Substitutions in a nanobody against an ABM domain-containing protein

The target is an ABM domain-containing protein from Bacteroidota.

Target sequence: MVIEYIRYQVELSGREAFLAAYTQAAAQLDASPYCLTYQLSECLEEAGQFILRIEWTSAGEHLDGFRKSDLFPAFFAHVKGFFTSIQEMRHYQFIPLHGKKEPAA

Starting nanobody, numbered sequentially rather than by an antibody scheme: QVQLVESGGGLVQAGGSLRLSCAASGSISGILIFGWYRQAPGKQRDFLAVILDNGLPFYADSVKGRFTISRDNAKNTAYLQMNSLKVEDTAVYYCAALVEGEAYRLYWGQGTQVTVSS

The two are predicted to dock like this:
């Protein structure tokens, strides 16, 4: 399993279009057998900054499985105008240091 | 370090054609995406076209059928063929590229002026 982080800077005038585009593109992540989870978050300190976190089954399955499949062009068609909002895109090895607590009811 | 340089801009009559080039130089292992944008005076930067490393293009609706993006991966160069130019196409045209290294990084060119006269 690898974690992909994509950092974006989106002009505030384009924020709603960005969110709508990625909401639609999520269908292609849902359809991929290699995408385990995805999460989009907006920075509280600076509006218009986002981070997309994607868990892939492996780096090879991300790059050779998803990126080379028909799912990637379909994904990219939704977000094609926002690739210039990408500031950084990196893959990280998962380190098994994690925990989860349930919120109080 | 990577640099993008646009060329091919200039003055052209309405109905005419221009071909823009964007040459990438520096320490490059690959370019995932090239894109073309433009900015007219007093307006925001507009998306025009992108092309993936496999040659698959995507266009803004406003330029479909008139503009064609292409790339030469061996030269790390993208092209924008602009046909049937209109006065409203007058703008500074910018190239952008998502360049592969240890991480992908975005680079912009300095821009090239295109002026379409009536």
């Amino acid at each position: 399993m690898v974690i992909e982080y994509i950092r974006y800077q989106v002009e505030l005038s384009g924020r709603e279009a960005f969110l709508a585009a990625y909401t639609q593109a999520a269908a292609q992540l849902d359809a991929s057998p290699y995408c385990l989870t995805y999460q989009l978050s907006e920075c509280l300190e600076e509006a218009g900054q986002f981070i997309l976190r994607i868990e892939w089954t492996s780096a090879g399955e991300h790059l050779d499985g998803f990126r080379k499949s028909d799912l990637f062009p379909a994904f990219f068609a939704h977000v094609k105008g926002f690739f210039t909002s990408i500031q950084e895109m990196r893959h990280y090895q998962f380190i098994p240091l994690h925990g989860k607590k349930e919120p109080a009811a | 370090q990577v640099q993008l340089v646009e060329s091919g801009g200039g003055l052209v009559q309405a109905g005419g054609s221009l071909r823009l080039s964007c040459a990438a130089s520096g320490s490059i292992s690959g370019i995932l995406i090239f894109g073309w944008y433009r900015q007219a005076p007093g307006k925001q930067r507009d998306f025009l076209a992108v092309i993936l490393d496999n040659g698959l293009p995507f266009y803004a609706d406003s330029v479909k059928g008139r503009f064609t993006i292409s790339r030469d991966n061996a030269k790390n160069t993208a092209y924008l063929q602009m046909n049937s130019l209109k006065v409203e196409d007058t703008a500074v045209y910018y190239c952008a590229a998502l360049v592969e290294g240890e991480a992908y990084r975005l680079y912009w060119g300095q821009g090239t002026q295109v002026t379409v006269s009536s």

All structures and binding outcomes described here come from computation, not from experiment.

1. The first design makes Leu52→Trp, Tyr59→Gln and Leu98→Met in the starting nanobody, and predicted affinity decreases sharply. In the parent, Leu52 of CDR2 rests against the target's helical Phe72 and Phe76, Leu98 of CDR3 meets target Phe83, and Tyr59 only grazes target Lys80. The variant cannot be placed reliably. Tryptophan may be too large for the leucine's site, but the three effects are not separable.

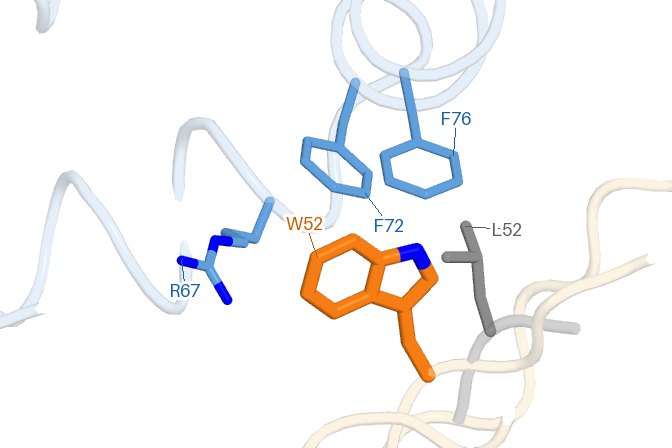
Leu52→Trp near target Arg67, Phe72 and Phe76, with the old side chain gray, the new one orange and target residues blue. Dashes in these pictures mark polar contacts in a single prediction; some don't hold up in repeat predictions, and the text doesn't count them.

2. With Ile33→Pro, Glu102→Gly and Ala103→Pro, computed binding goes up, and this design becomes the parent. The prolines inherit the old contacts, Pro33 with target Phe76 and Phe83 and Pro103 with target Arg90, while position 102 still has no stable partner. Binder Arg105 gains a salt bridge to target Glu88, Ala96 replaces Leu98 against target Phe83, and Gln44 loses its hydrogen bond to target Ser13. The prolines may steady the loops in a useful shape, though no single substitution can take the credit.

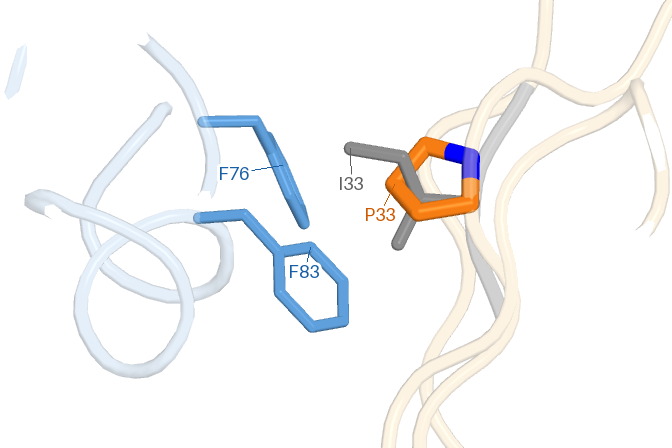
Ile33→Pro beside target Phe76 and Phe83.

3. Leu98→Glu, Pro103→Glu and Leu106→Val, all in CDR3, are predicted to diminish binding greatly. The parent sets Leu98 against target Ile86, Pro103 against target Arg90, and Leu106 over target Phe83 and Thr84. No dependable complex emerges for the variant. One plausible cost is putting a carboxylate at position 98, next to a hydrophobic surface.

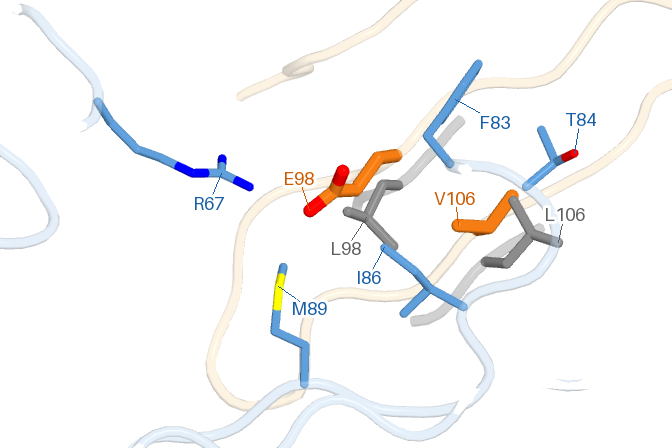
Leu106→Val and Leu98→Glu with target Arg67, Phe83, Thr84, Ile86 and Met89.

4. Leu106→Ser alone leaves predicted affinity essentially unchanged, so the parent stays. Serine gives up the leucine's contact with target Phe83, but remains against Thr84 and hydrogen-bonds to the target backbone at Thr84 and Ile86. The hydrogen bond from binder Tyr37 to target Thr84 and the Arg105 salt bridge both disappear. The new polar contacts seem roughly to pay for these losses.

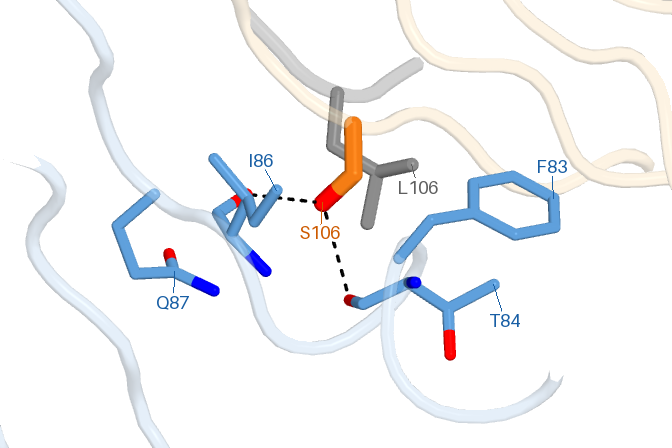
Leu106→Ser beside target Phe83, Thr84, Ile86 and Gln87.

5. The design carrying Leu32→Trp, Tyr59→Trp and Leu106→Tyr is inferior by the score. Trp32 keeps the leucine's contacts with target Arg67 and Phe72 and extends to Phe76 and Met89. Trp59 stays peripheral, and Tyr106 holds target Thr84 but not Phe83. Meanwhile binder Pro33 leaves target Phe76, Tyr104 loses its backbone hydrogen bond to target Met89, and the Arg105 salt bridge breaks. The added bulk appears to displace more useful contacts than it makes.

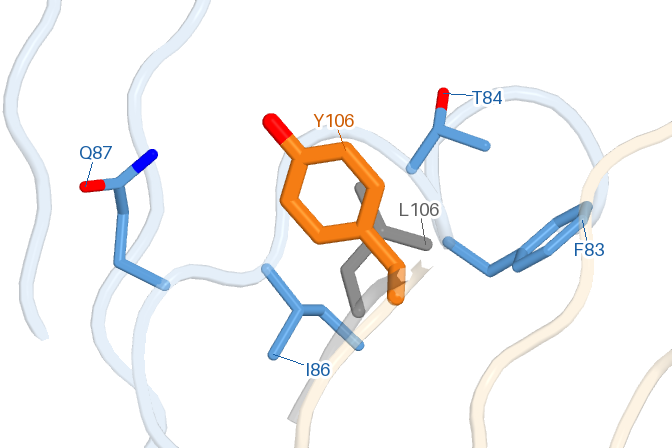
Leu106→Tyr beside target Phe83, Thr84, Ile86 and Gln87.

6. On its own, Leu106→Phe sends computed binding far down. The leucine covers target Phe83 and Thr84, whereas the variant has no convincing docked arrangement. A rigid ring may fit this spot poorly, although the previous design still docks with tyrosine here, so size alone does not explain the severity.

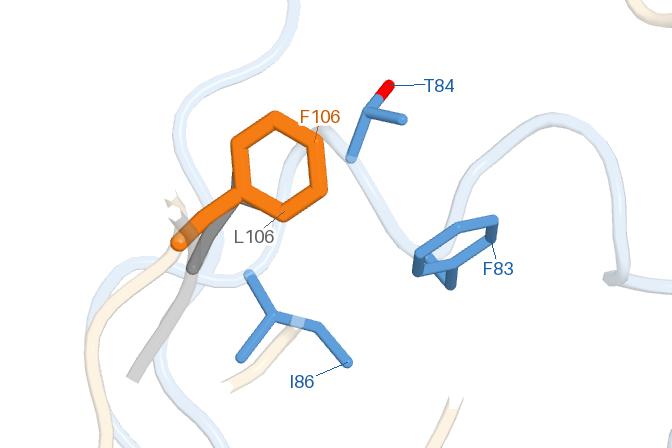
Leu106→Phe with target Phe83, Thr84 and Ile86.

7. Leu32→Ser, Gly35→Phe and Val50→Asn together bring a large decrease in predicted affinity. In the parent, Leu32 lies against target Arg67 and Phe72, Val50 against target Phe76 and Phe83, and Gly35 just reaches target Phe83. Without a trustworthy model of the variant, the cause is an inference: two hydrophobic contacts turn polar, and a ring is added where there may be little room.

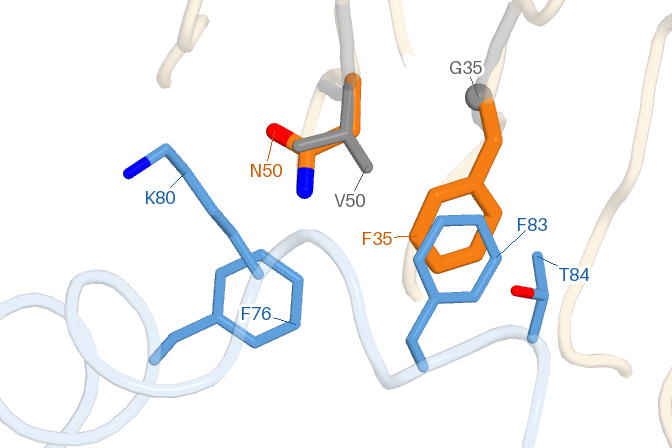
Val50→Asn and Gly35→Phe, overlaid on the parent's pose, with target Phe76, Lys80, Phe83 and Thr84.

8. Glu100→Gln is predicted to boost binding, and it is carried forward. Neither side chain at this CDR3 position contacts the target consistently. Binder Tyr37 even loses its hydrogen bonds to target Gly81 and Thr84, and Phe47 moves off target Lys80, so the contacts do not explain the gain. Removing a negative charge might help the loop's conformation or the longer-range electrostatics.

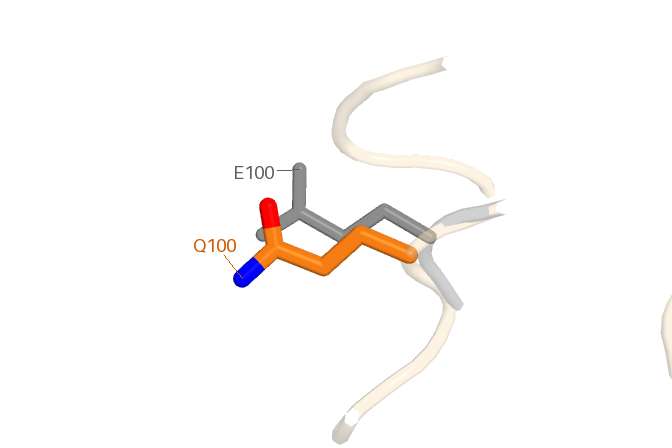
Glu100→Gln, with no target residue near enough to be drawn.

9. When Gly35→Tyr is made in the new parent, computed binding goes down steeply. The glycine sits at the very edge of target Phe83, and the tyrosine variant finds no well-defined position on the target. This isolates a possibility raised by design 7: there is probably no space for an aromatic ring at position 35.

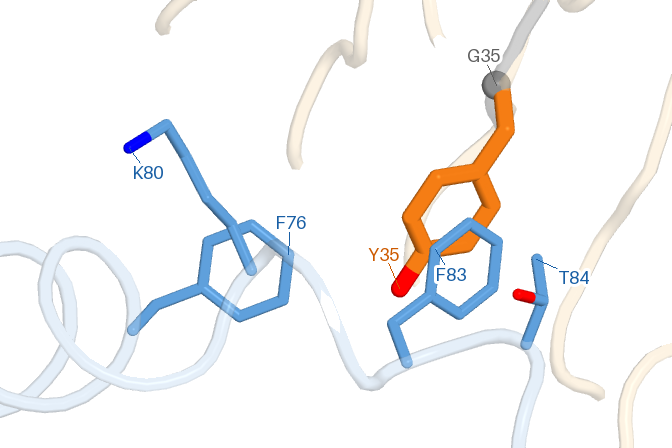
Gly35→Tyr, overlaid on the parent's pose, with target Phe76, Lys80, Phe83 and Thr84.

10. Leu52→Lys is far inferior by the score. The leucine nestles among target Phe72, Pro73 and Phe76, and with lysine the complex is no longer modelled with confidence. That nonpolar patch presumably offers nothing to compensate for stripping water from a charged amine.

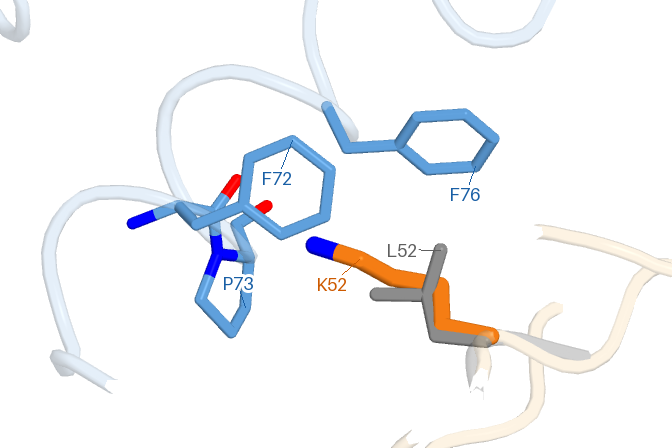
Leu52→Lys, overlaid on the parent's pose, with target Phe72, Pro73 and Phe76.

11. With Pro33→Ile, Asp53→Glu and Pro103→Ser, predicted affinity decreases. Ile33 still meets target Phe76 and Phe83, and Ser103 still meets target Arg90. Asp53, however, forms a salt bridge with target Arg67, which the longer glutamate only brushes, and binder Tyr104 now hydrogen-bonds to that arginine. The broken bridge or the loss of proline rigidity could be responsible.

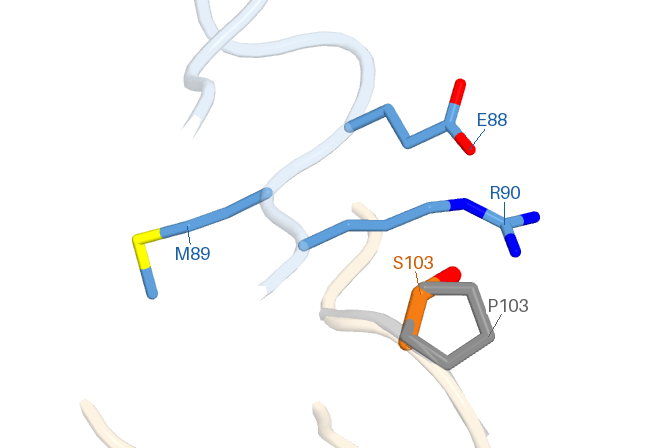
Pro103→Ser beside target Glu88, Met89 and Arg90.

12. Asn54→Ser, Leu56→Tyr and Gly101→Thr give a design that is superior by the score and takes over as parent. Tyr56 lies on target Pro73 as the leucine did, Ser54 drops the asparagine's marginal contact with that proline, and position 101 remains without a stable partner. Binder Phe47 returns to target Lys80, while Tyr37 leaves target Phe83. Aromatic rings stack well on proline, which may account for the gain, but Tyr56 is not tested alone.

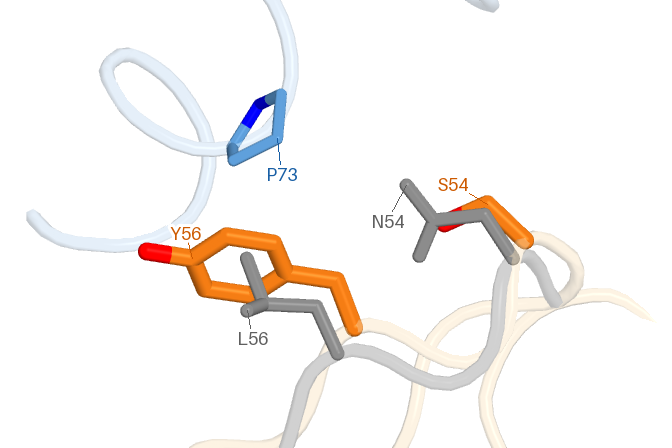
Leu56→Tyr and Asn54→Ser near target Pro73.

13. Combining Gly35→Ser, Pro103→Tyr and Leu106→Met is predicted to diminish binding. Little changes locally: Ser35 skims target Phe83 and Thr84, Tyr103 keeps target Glu88 and Arg90, and Met106 covers the same residues as leucine. Binder Arg105, though, moves away from both target Glu88 and the like-charged Arg90, and Phe47 leaves target Lys80. The cost may therefore be indirect, through a shift in the surrounding interface.

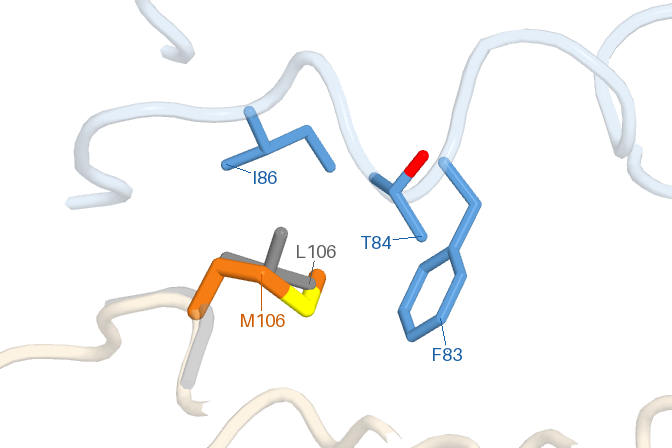
Leu106→Met beside target Phe83, Thr84 and Ile86.

14. Pro33→Ile and Pro103→Ala restore two starting residues alongside Leu106→Ser, and computed binding goes down. Positions 33 and 103 keep their partners, and Ser106 again trades target Phe83 for hydrogen bonds to the target backbone at Thr84 and Ile86. Binder Tyr37, Ala96 and Leu98 close in on target Phe83, while Tyr104 loses target His91. Since Ser106 was neutral in an earlier parent, removing the prolines is the likelier cause.

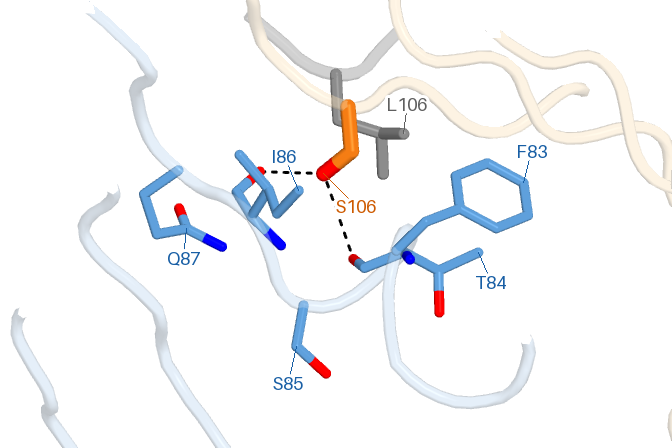
Leu106→Ser with target Phe83, Thr84, Ser85, Ile86 and Gln87.

15. After Leu52→Phe, Tyr56→Asp and Phe58→Met in CDR2, predicted affinity decreases greatly. Phe52 keeps target Phe72 and Phe76 but loses Pro73, which Asp56 also scarcely reaches. Met58 retains target Pro73, Phe76 and Ala77 but misses Lys80. Binder Pro33 and Val50 come away from target Phe76 and Phe83, respectively, suggesting that the whole hydrophobic cover over the helices loosens.

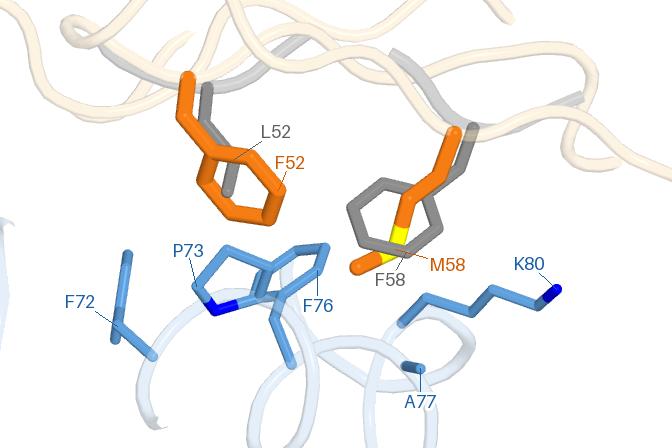
Phe58→Met and Leu52→Phe with target Phe72, Pro73, Phe76, Ala77 and Lys80.

16. The design with Tyr56→Met, Leu98→Val and Tyr104→Asn is markedly inferior by the score. Met56 still touches target Pro73, but the shorter Val98 loses target Ile86 and only grazes Phe83 and Met89. Asn104 preserves the backbone hydrogen bond and packing with target Met89, yet falls short of His91. Binder Leu32, Leu52 and Leu106 lose target Arg67, Pro73 and Phe83, respectively. The smaller side chains seem to leave the interface underfilled.

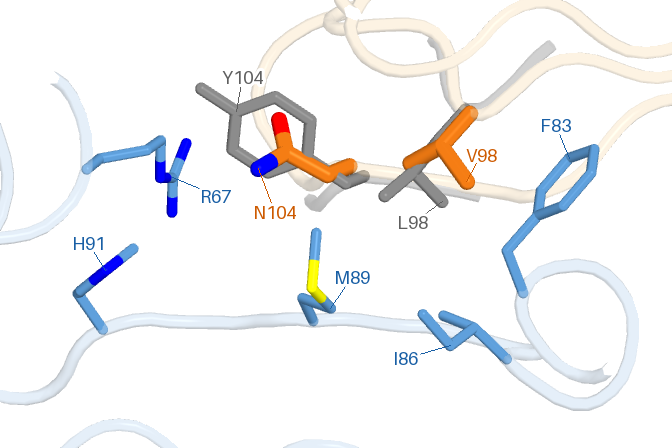
Tyr104→Asn and Leu98→Val with target Arg67, Phe83, Ile86, Met89 and His91.

17. Tyr56→Leu, Pro103→Ala and Arg105→Ser are predicted to diminish binding severely. Leu56 stays on target Pro73, and Ala103 keeps target Arg90 but not Glu88. Ser105 removes both the salt bridge to target Glu88 and the close approach of like charges at Arg90. Binder Tyr37 and Phe47 regain contacts around target Gly81 and Thr84, while Leu52 loses target Pro73 and Tyr104 loses target His91. Releasing target Glu88 is a plausible cause, though not an isolated one.

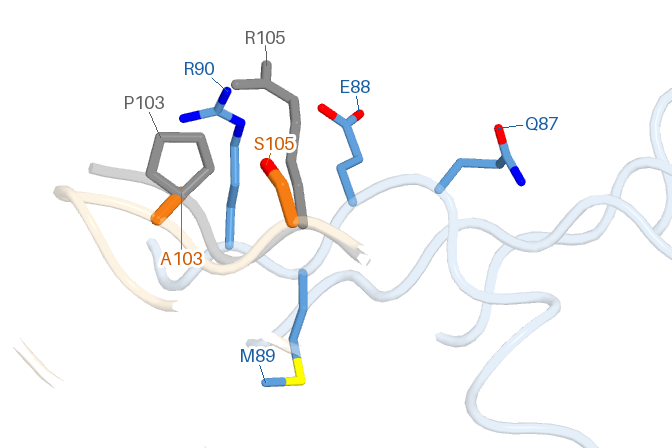
Pro103→Ala and Arg105→Ser beside target Gln87, Glu88, Met89 and Arg90.

18. With Leu52→Phe alone, computed binding goes down sharply. As in design 15, the ring contacts target Phe72 and Phe76 but not Pro73, and binder Pro33 leaves target Phe76. Binder Tyr37 regains target Phe83 without making up the difference. This substitution could by itself explain much of that earlier drop, and it suggests that the site needs leucine's shape as well as its hydrophobicity.

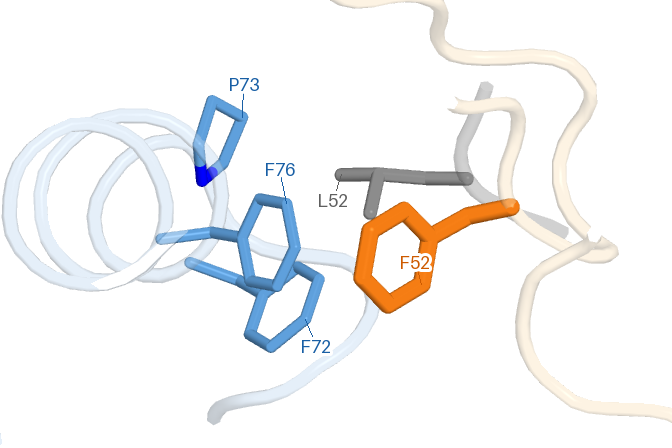
Leu52→Phe beside target Phe72, Pro73 and Phe76.

Design 12 is the best overall, with a confidently modelled interface and a predicted affinity far above that of the start. It carries Ile33→Pro, Asn54→Ser, Leu56→Tyr, Glu100→Gln, Gly101→Thr, Glu102→Gly and Ala103→Pro.

Final sequence: QVQLVESGGGLVQAGGSLRLSCAASGSISGILPFGWYRQAPGKQRDFLAVILDSGYPFYADSVKGRFTISRDNAKNTAYLQMNSLKVEDTAVYYCAALVQTGPYRLYWGQGTQVTVSS

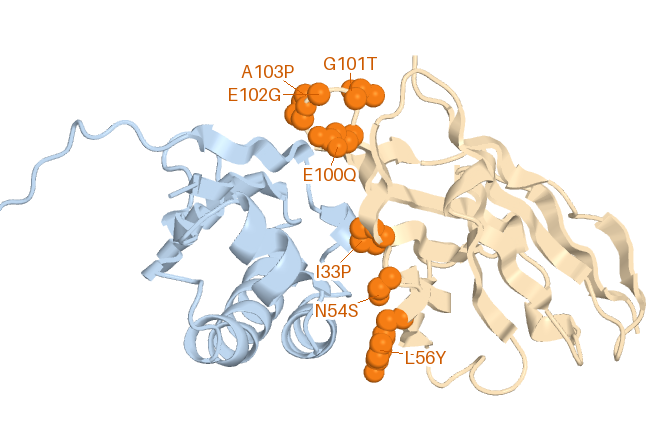
The final complex, with the target pale blue, the binder pale orange and side chains that differ from the start as orange spheres.

The predictions favor a binder that covers the target's helical Phe72, Pro73, Phe76 and Phe83 with closely fitted nonpolar side chains. Binder Pro33, Val50 and Leu52 supply the compact ones, and Tyr56 and Phe58 add rings over target Pro73. Along the target's stretch from Ile86 to His91, they favor a CDR3 with Leu98, Pro103 and a Tyr104 that pairs with the backbone of target Met89 while reaching His91. Salt bridges accompany both patches, from binder Asp53 to target Arg67 and from binder Arg105 to target Glu88. Neutral glutamine is preferred to glutamate at binder position 100, and position 106 accepts either leucine's packing or serine's hydrogen bonds.

The clearest things to avoid, each computed as a single substitution, are lysine or phenylalanine at binder position 52, tyrosine at 35 and phenylalanine at 106. Less certainly, the combined substitutions argue against removing the two prolines, breaking the salt bridges, or shrinking the side chains at 98 and 104.